The target was a STAS/SEC14 domain-containing protein from Flavobacteriaceae, possibly a single domain of it. Its site spanned parts of helices, strands and neighboring loops.

Target sequence: MFQSLKNSPFYKEAFNQLSYSFGTFYLFPGFVVAEINEGVVFSWEDHGKTVTEDIGNLYDENGEGLIYITNRVHNYSVNPIGWLQFYKSKYKLKAYVIVTYSKKGYSNTLLEKLFMSANIYRFTALEKAIEWAKKECLVSTSN

Starting antibody Fv: VH: QVQLVQSGAEVKKPGSSVKVSCKASGGKLSLHSISWVRQAPGQGLEWMGGINPIRDTTNYAQKFQGRVTITADESTSTAYMELSSLRSEDTAVYYCARIESHPFVLEFWGQGTLVTVSS VL: DIQMTQSPSSLSASVGDRVTITCRASQSINRMLNWYQQKPGKAPKLLIYAAHNLASGVPSRFSGSGSGTDFTLTISSLQPEDFATYYCQQFLSKPYTFGQGTKVEIK

Predicted structure:
Amino acid sequence: MFQSLKNSPFYKEAFNQLSYSFGTFYLFPGFVVAEINEGVVFSWEDHGKTVTEDIGNLYDENGEGLIYITNRVHNYSVNPIGWLQFYKSKYKLKAYVIVTYSKKGYSNTLLEKLFMSANIYRFTALEKAIEWAKKECLVSTSN
Amino acid sequence: QVQLVQSGAEVKKPGSSVKVSCKASGGKLSLHSISWVRQAPGQGLEWMGGINPIRDTTNYAQKFQGRVTITADESTSTAYMELSSLRSEDTAVYYCARIESHPFVLEFWGQGTLVTVSS
Amino acid sequence: DIQMTQSPSSLSASVGDRVTITCRASQSINRMLNWYQQKPGKAPKLLIYAAHNLASGVPSRFSGSGSGTDFTLTISSLQPEDFATYYCQQFLSKPYTFGQGTKVEIK
């Protein structure tokens, strides 16, 4: 059973991939799957701003935002104040989807909930999260 | 359902300018990224440029840089393309098309506006 | 600019034939390619986006494949309504260039 997107049947469905020293982002129609490296402290200034600008340029995003799937195959943390800067920069998410495989992985997400304005969904299998995201994109593709 | 309705056909003299409008209507009226694509008689499609009014950015193909201006009025859900210093080779059908929230795709197209440049 | 080259420029085929149109990019564009259909006097219509995905309402006889520089549009069983000109378009970088088109004619 796969946990990483690269080892999944979905890898070939991504239309692009953005690779950084701190993680990899797989781009799909209507959603993104992010896999951040072990031990990273993800912040707006060091990571999030660049990624957000790069993704925004490729999607030419409307006001609805994308579904963002964080596939937590590695343990990392998020400086949750970074979400305030994300929203101040006029970006938004259609949904924030968390895929975790351990109790520690889930615990690392708790403070983000205080700053997240999008609906939050949790899955313990990457396949289920992607299947859910595909269904959500079909419903809203013409909005 | 979103519809893009363009202004009517125009006949112009060389050296003049033309401004084509593209109004989004039907359903919820919001203006997202709009591209302009032209097609000369018997020829292929040519991307001219586009505007993202949410990000307040415009981009033009180098071939048209300096002659094309693309603008949008969000209050009327209308985009405009103005092409100056017209020449006979600018005779074409000009299309507006709307980009969706996915990757860049031109899913909704206007009906096209024929611009004829002749003396 | 990224150049997109389609092949063939035109083709003739019979109803029921399998038709294959190719598109080559001058550099890798991953899967960032769309296919459009245009009938005479009409605006283009999106067929396939991001190389492989059928647009809403497009018949399943249309399919797209490819990644990197080489892409293919396939019509598995050509129908009378499929005679049209087909265009690929890259969306990796601006300007978002189109291929020159492939005209499909029914014998």
């Amino acid at each position: 059973m796969f946990q990483s997107l690269k080892n999944s049947p979905f890898y070939k469905e991504a239309f692009n991939q953005l690779s950084y020293s701190f993680g990899t982002f797989y781009l799909f129609p209507g959603f993104v799957v992010a896999e951040i490296n072990e031990g990273v402290v993800f912040s707006w200034e060091d990571h999030g701003k660049t990624v957000t600008e790069d993704i925004g340029n490729l999607y030419d995003e409307n006001g609805e935002g994308l579904i963002y799937i964080t596939n937590r195959v590695h343990n990392y943390s998020v400086n949750p104040i970074g979400w305030l800067q994300f929203y101040k920069s006029k970006y938004k998410l259609k949904a924030y989807v968390i895929v975790t495989y351990s109790k520690k992985g889930y615990s690392n997400t708790l403070l983000e909930k205080l700053f997240m304005s999008a609906n939050i969904y949790r899955f313990t299998a990457l396949e289920k999260a992607i299947e859910w995201a595909k269904k959500e994109c079909l419903v809203s593709t013409s909005n | 359902q979103v519809q893009l309705v363009q202004s009517g056909a125009e006949v112009k003299k060389p050296g003049s300018s033309v401004k084509v409008s593209c109004k989004a209507s039907g359903g919820k009226l919001s203006l997202h990224s709009i591209s302009w694509v032209r097609q000369a008689p018997g020829q292929g499609l040519e991307w001219m440029g586009g505007i993202n009014p949410i990000r307040d950015t415009t981009n033009y193909a180098q071939k048209f840089q300096g002659r094309v201006t693309i603008t949008a009025d969000e209050s009327t859900s209308t985009a405009y393309m103005e092409l100056s210093s017209l020449r006979s080779e600018d005779t074409a059908v000009y299309y507006c098309a709307r980009i969706e929230s996915h990757p860049f795709v031109l899913e909704f197209w206007g009906q096209g506006t024929l611009v004829t440049v002749s003396s | 600019d990224i150049q997109m080259t389609q092949s063939p420029s035109s083709l003739s085929a019979s109803v029921g034939d399998r038709v294959t149109i190719t598109c080559r990019a001058s550099q890798s564009i991953n899967r960032m390619l769309n296919w459009y259909q245009q009938k005479p006097g009409k605006a283009p219509k999106l067929l396939i986006y991001a190389a492989h995905n059928l647009a809403s309402g497009v018949p399943s006889r249309f399919s797209g494949s490819g990644s990197g520089t080489d892409f293919t549009l396939t019509i598995s069983s050509l129908q009378p309504e499929d005679f049209a000109t087909y265009y690929c378009q890259q969306f990796l970088s601006k300007p978002y260039t189109f291929g020159q088109g492939t005209k499909v004619e029914i014998k």

Numbering runs sequentially along each chain. Binder residues are marked VH or VL, and unmarked residues belong to the target. All structures and binding effects came from computation rather than measurement.

Design 1 changed VH phenylalanine 104 to arginine, VL asparagine 30 to tyrosine and VL histidine 52 to proline. The phenylalanine had grazed Leu58, Tyr59 and Asp60, the asparagine had hydrogen-bonded to Asn16, and the histidine had brushed Lys12. With these mutations in place, the binder was predicted to fall far below the starting design. No reliable pose emerged to show why.

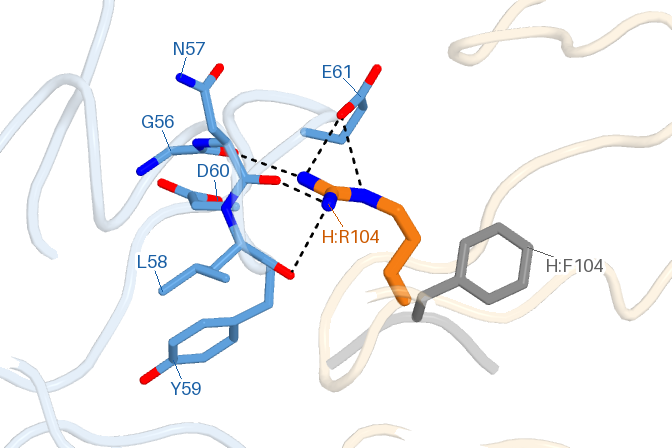
VH phenylalanine 104 to arginine near Leu58, Tyr59 and Asp60, with the old side chain gray, the new one orange and target residues blue. Throughout, dashed lines are the polar contacts of just the one model drawn; only those that persist from model to model count as bonds in the text.

Design 2 changed VH isoleucine 54 to valine, VH serine 101 to glycine and VL tyrosine 49 to aspartate. These had touched Asn62, Leu66 (faintly) and Pro29, respectively. Given these mutations, the binder was expected to bind far worse. Its pose was uncertain, though replacing an aromatic ring with a charge beside Pro29 may have hurt.

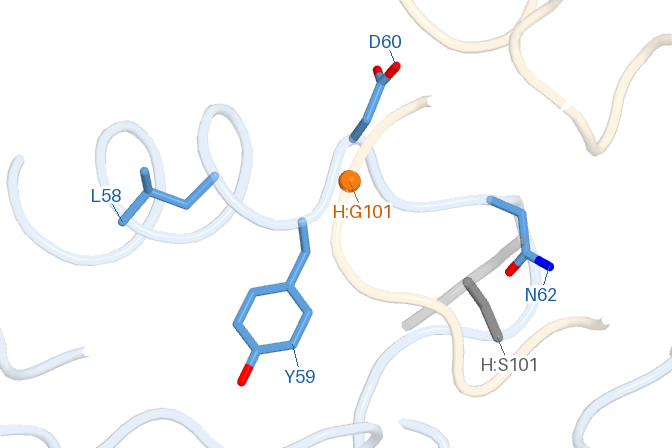
VH serine 101 to glycine, overlaid on the earlier pose near Tyr59 and Asp60.

Design 3 changed VH histidine 32 to tyrosine, VH isoleucine 99 to glycine and VL alanine 50 to isoleucine. The histidine had no steady contact, while the isoleucine had rested against Asp60 and the alanine against Phe15. Modeling suggested a large loss of affinity. The binder could not be placed confidently, and crowding at Phe15 was only one possible cause.

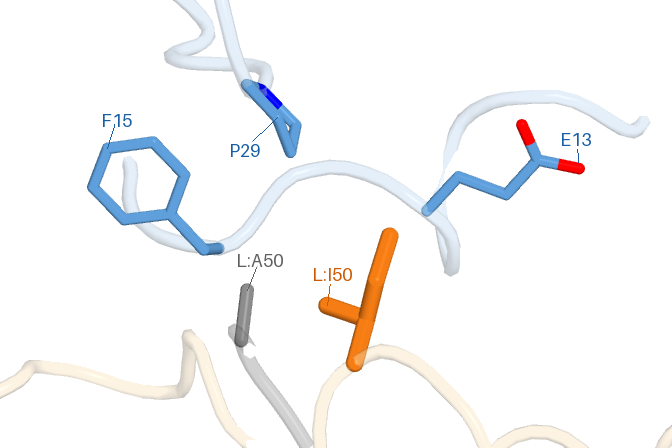
VL alanine 50 to isoleucine, with Glu13, Phe15 and Pro29.

Design 4 changed VH arginine 55 to leucine and VL asparagine 30 to leucine. The arginine had lain against Tyr91, and the asparagine had hydrogen-bonded to Asn16. With both mutations in place, the binder was predicted to badly underperform the running best, still the starting design. It found no dependable pose, perhaps because leucine side chains cannot form hydrogen bonds.

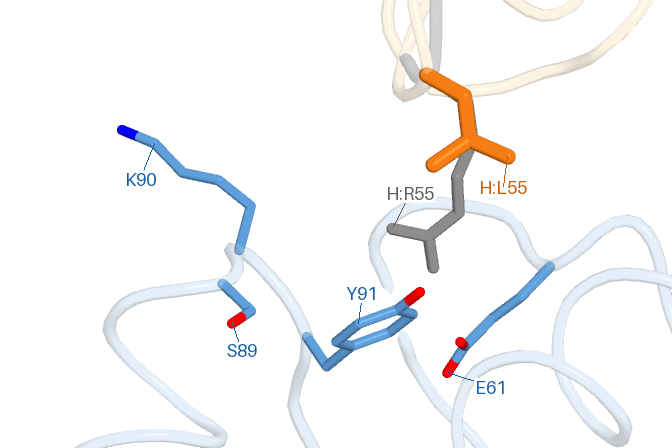
VH arginine 55 to leucine, overlaid on the earlier pose near Glu61 and Tyr91.

Design 5 changed VH histidine 102 to glycine in CDR-H3 and VL asparagine 53 to tyrosine in CDR-L2. The histidine had leaned on Thr141, and the asparagine had grazed Pro29. Given this pair, the binder was predicted to bind better, and it became the running best. In a shifted pose, VH Gly102 made a backbone hydrogen bond with Gly30, while VL Tyr53 covered Glu13 and Pro29 and bonded to the Glu13 backbone. VH Arg55 left Tyr91 for Asp60 and Glu61. Closer backbone approach and added aromatic surface may both have helped.

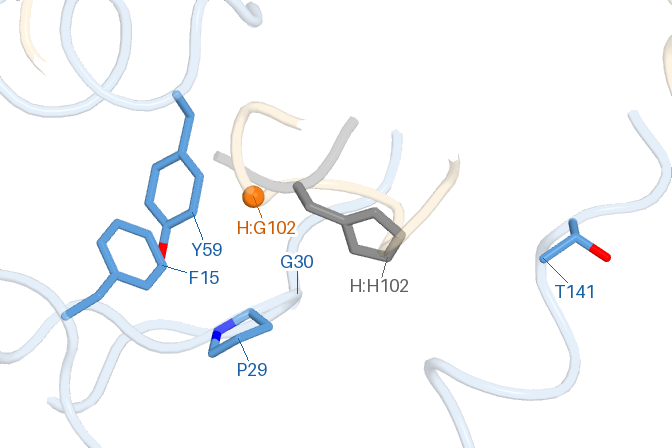
VH histidine 102 to glycine, with Pro29, Gly30 and Thr141.

Design 6 changed only VL arginine 31 to aspartate in CDR-L1. The arginine had packed against Lys12 and Phe15 and hydrogen-bonded to the backbones of Lys12, Ala14 and Phe15. Modeling suggested that affinity dropped sharply. No trustworthy pose remained, plausibly because a short, negative side chain cannot donate hydrogen bonds to backbone carbonyls.

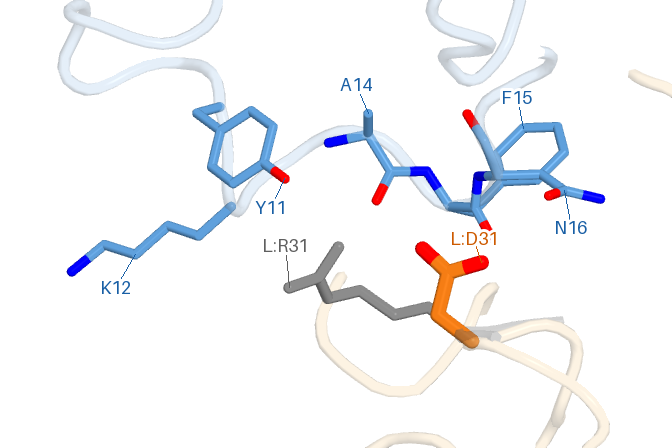
VL arginine 31 to aspartate, overlaid on the earlier pose near Lys12, Ala14 and Phe15.

Design 7 changed VH isoleucine 54 to histidine, VL methionine 32 to isoleucine and VL lysine 94 to arginine. The isoleucine had touched Asn62, the methionine had spanned Phe15, Asn16 and Leu58, and the lysine had salt-bridged Asp60. With these mutations in place, the binder was predicted to trail the running best by far. The pose shifted, VH His54 met Gly63, and VL Arg94 bridged Asp60 and Glu61. VL Ile32 kept only Phe15, so lost packing may have outweighed the extra salt bridge.

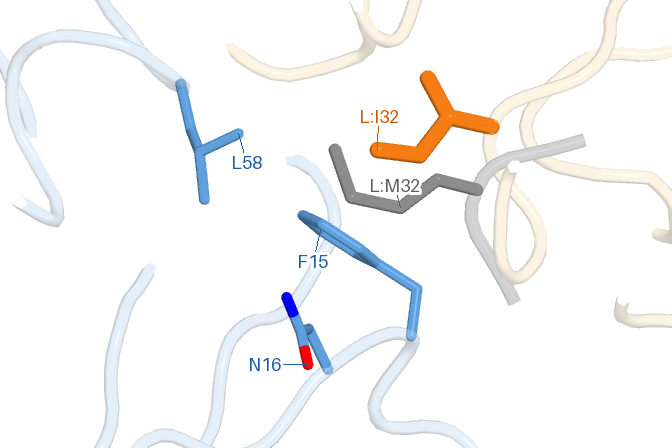
VL methionine 32 to isoleucine, with Phe15, Asn16 and Leu58.

Design 8 changed VH serine 33 to histidine and VH valine 105 to isoleucine. The serine had hydrogen-bonded to Asp60, and the valine had rested on Pro29. Given these mutations, the binder was expected to bind about the same, so design 5 stayed. Both new side chains made only glancing contact, but a new backbone bond between VH Pro103 and Gly30 may have compensated.

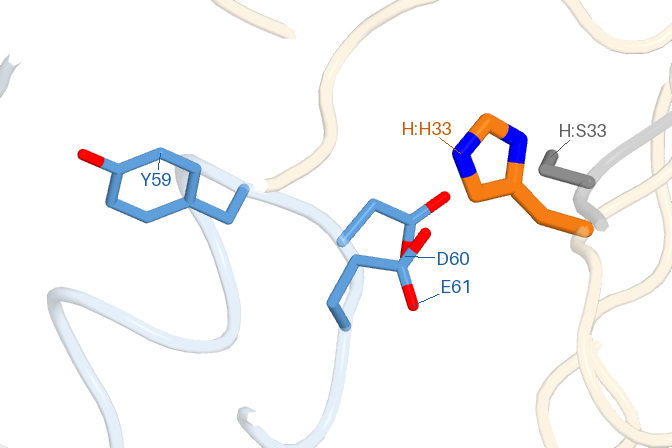
VH serine 33 to histidine, with Tyr59, Asp60 and Glu61.

Design 9 changed VH isoleucine 54 to histidine, VL asparagine 30 to isoleucine and VL alanine 50 to phenylalanine. These had contacted Asn62, Asn16 and Phe15, respectively. Modeling suggested that the binder lost much of its affinity. With no reliable pose, losing the Asn16 hydrogen bond and crowding Phe15 remained guesses at the cause.

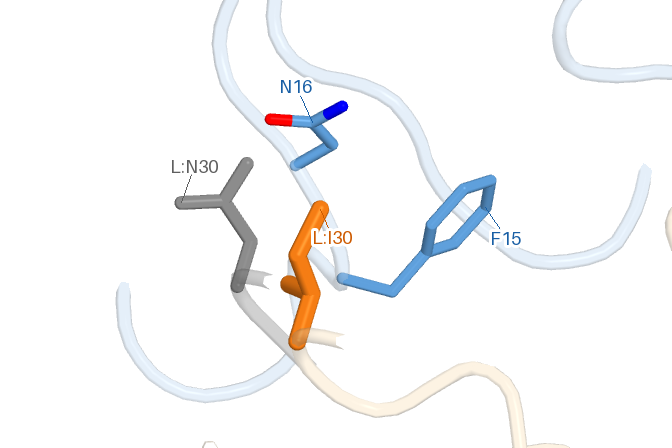
VL asparagine 30 to isoleucine, with Phe15 and Asn16.

Design 10 changed VH glycine 102 to arginine and VL tyrosine 49 to leucine. The glycine had bonded to the Gly30 backbone, and the framework tyrosine had lain against Pro29. With both mutations in place, the binder was predicted to underperform the running best. The pose shifted, and VL Leu49 still met Pro29, but VH Arg102 touched Gly30 without the hydrogen bond, a possible source of the loss.

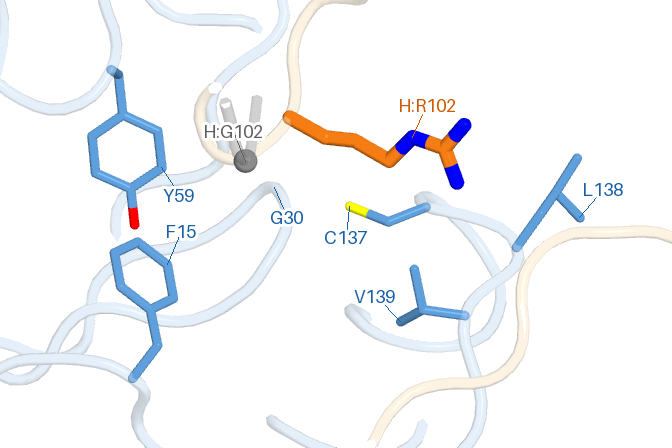
VH glycine 102 to arginine, with Phe15, Gly30 and Tyr59.

Design 11 changed only VL histidine 52 to isoleucine, at a CDR-L2 position that had scarcely reached Lys12. Given this mutation, the binder was expected to bind better, and it became the running best. The pose shifted, the VL Ile52 backbone hydrogen-bonded to Ser142, and VH Gly102 lost its bond to Gly30. These backbone contacts did not explain the preference for isoleucine.

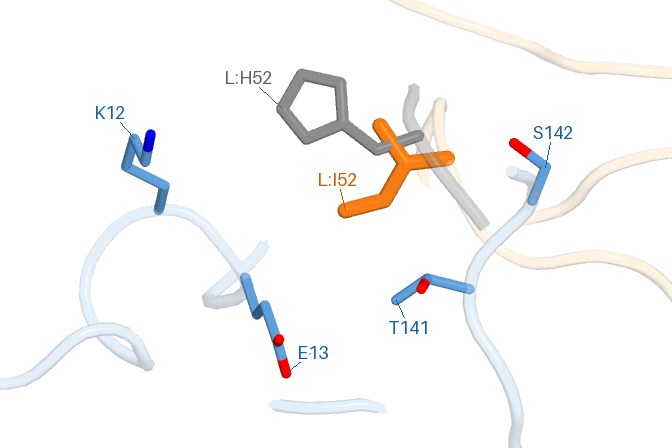
VL histidine 52 to isoleucine, with Lys12, Glu13 and Ser142.

Design 12 changed VH serine 33 to valine and VH arginine 55 to tyrosine. The serine had hydrogen-bonded to Asp60, while the arginine had packed against it and bonded to Gly56, Asn57 and Glu61. Modeling suggested a steep loss of affinity. In a shifted pose, VH Val33 only brushed Glu61 and Asn62, and VH Tyr55 turned to Lys90. Losing the arginine's network along this acidic stretch probably mattered.

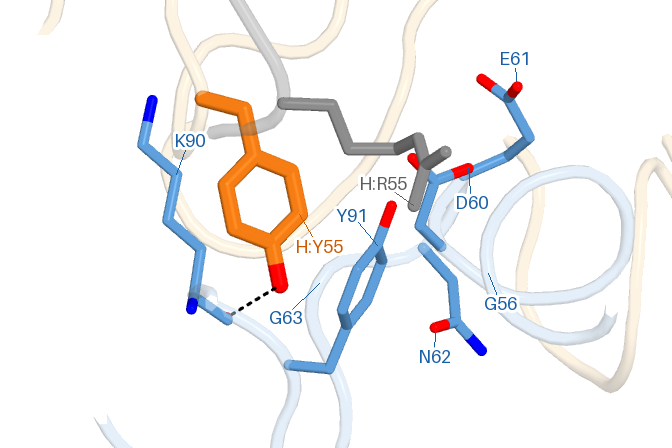
VH arginine 55 to tyrosine, with Gly56, Asp60, Glu61 and Lys90.

Design 13 changed VH isoleucine 54 to serine, VH proline 103 to isoleucine and VL arginine 31 to lysine. The isoleucine had touched Asn62, the proline Tyr59 and Glu61, and the arginine Lys12, Ala14 and Phe15. With these mutations in place, the binder was predicted to outperform the running best, and all three were kept. The VH Ser54 backbone bonded to Asn62, VH Ile103 additionally reached Gly65 and Leu66, and VH Gly102 regained Gly30. VL Lys31 retained only the Phe15 packing and backbone bond, suggesting that arginine's other contacts were dispensable here.

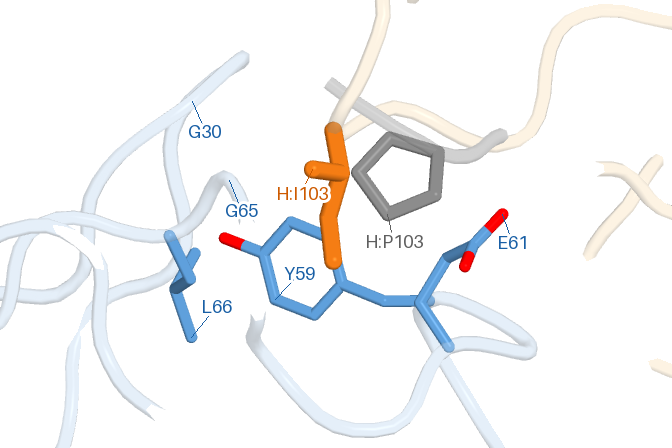
VH proline 103 to isoleucine, with Tyr59, Glu61, Gly65 and Leu66.

Design 14 changed VH serine 33 to valine and VH asparagine 52 to serine. Both had hydrogen-bonded to Asp60. Given this pair, the binder was predicted to bind worse. VH Val33 merely pressed against Asp60 and VH Ser52 made no steady contact, which probably left the carboxylate short of polar partners.

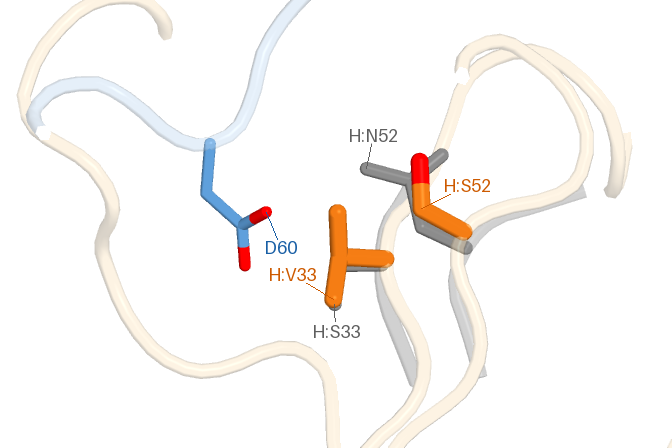
VH serine 33 to valine and VH asparagine 52 to serine, with Asp60.

Design 15 changed VH asparagine 52 to serine, VH serine 101 to lysine and VH valine 105 to alanine. The first two had bonded to Asp60 and the Tyr59 backbone, respectively, and the valine had touched Val139. Modeling suggested that the binder lost affinity. VH Lys101 salt-bridged Glu64, but VH Ser52 barely reached Asp60, VH Ala105 had no steady partner and VH Ile103 lost packing. Those losses apparently outweighed the gain.

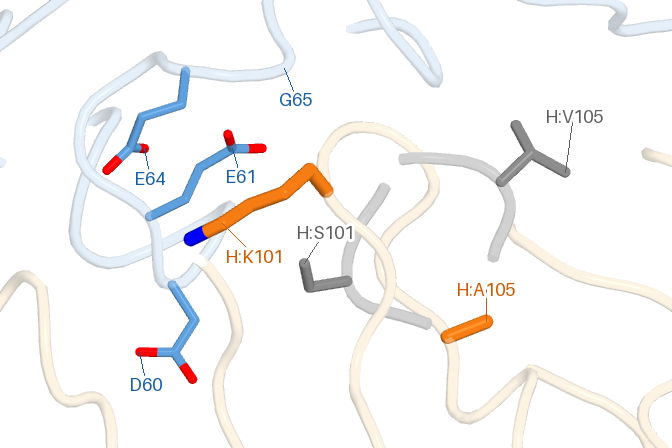
VH serine 101 to lysine and VH valine 105 to alanine near Glu61 and Glu64, with the old binder overlaid on the new pose.

Design 16 changed VH histidine 32 to glycine, VH isoleucine 99 to lysine and VH serine 101 to lysine. Only the serine had held a steady contact, with the Tyr59 backbone. With these mutations in place, the binder was predicted to outperform the running best and replaced it. VH Lys99 bonded to that backbone, lay against Asp60 and salt-bridged Glu61. VH Lys101 met Glu64, VH Ile103 moved onto Phe15 and Pro29, and VH Gly32 made no steady contact. Positive charge likely suited the acidic loop, although no mutation was tested alone.

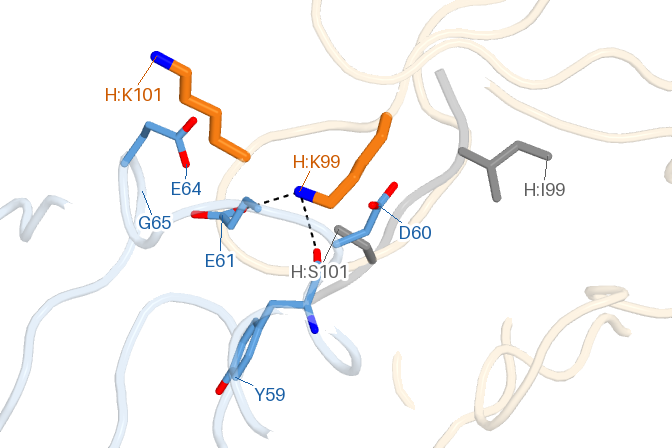
VH isoleucine 99 to lysine and VH serine 101 to lysine near Asp60, Glu61 and Glu64, with the old binder overlaid on the new pose.

Design 17 changed VH arginine 55 to glutamate, VH glycine 102 to phenylalanine and VL phenylalanine 91 to tyrosine. The arginine had salt-bridged Asp60 amid several hydrogen bonds, the glycine had bonded to Gly30 and Glu61, and the phenylalanine had rested on Phe15. Given these mutations, the binder was expected to bind worse. VH Phe102 kept the Gly30 bond and packed widely between Tyr59 and Leu66, but VL Tyr91 only grazed Phe15. VH Glu55 lost steady contact, plausibly repelled by the acidic loop.

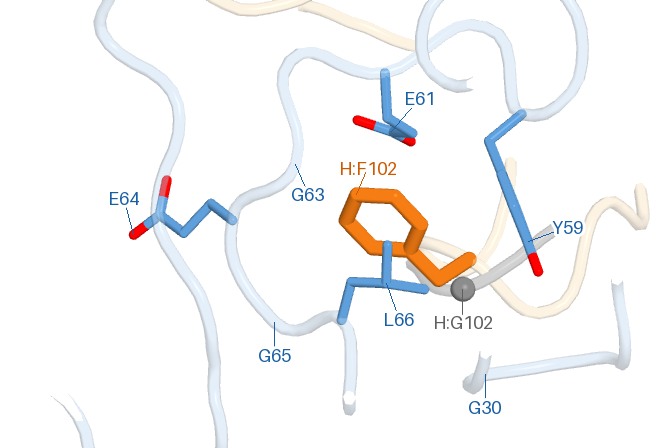
VH glycine 102 to phenylalanine, with Gly30, Tyr59, Glu61 and Leu66.

Design 16 was the overall best, combining the mutations of designs 5, 11, 13 and 16. It was predicted to bind far better than the start, with a confidently modeled interface.

Final sequence: VH: QVQLVQSGAEVKKPGSSVKVSCKASGGKLSLGSISWVRQAPGQGLEWMGGINPSRDTTNYAQKFQGRVTITADESTSTAYMELSSLRSEDTAVYYCARKEKGIFVLEFWGQGTLVTVSS VL: DIQMTQSPSSLSASVGDRVTITCRASQSINKMLNWYQQKPGKAPKLLIYAAIYLASGVPSRFSGSGSGTDFTLTISSLQPEDFATYYCQQFLSKPYTFGQGTKVEIK

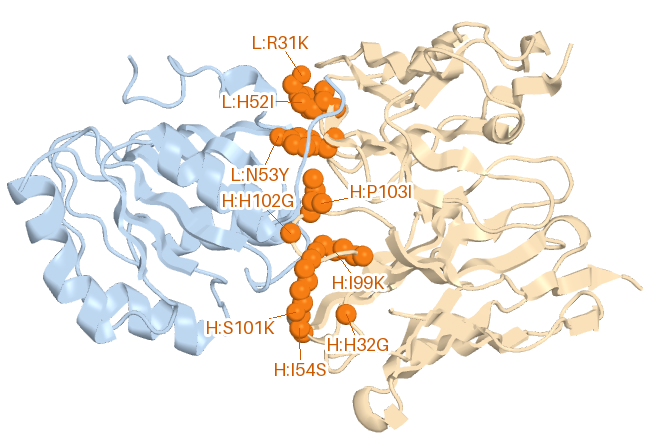
The whole final complex, with the target pale blue, the binder pale orange and side chains that differ from the start as orange spheres.

The predictions favored a binder that held two patches. The acidic loop from Asp60 to Glu64 suited positive side chains at VH 55, 99 and 101, supported by hydrogen bonds from VH Asn52, VH Ser54 and the more replaceable VH Ser33. Phe15 and Pro29 suited hydrophobic or aromatic partners: VH Ile103, VL Met32, VL Tyr49, VL Tyr53, VL Phe91 and the small VL Ala50. Beside them, VL Asn30 bonded to Asn16, VH Gly102 met the Gly30 backbone, and VL 31 accepted arginine or lysine. Isoleucine was favored over histidine at VL 52 for unclear reasons.

The clearest thing to avoid was aspartate at VL 31. On the weaker evidence of combined mutations, the predictions also disfavored replacing VH Arg55, VH Asn52, VL Asn30 or VL Tyr49, and adding bulk at VL 50.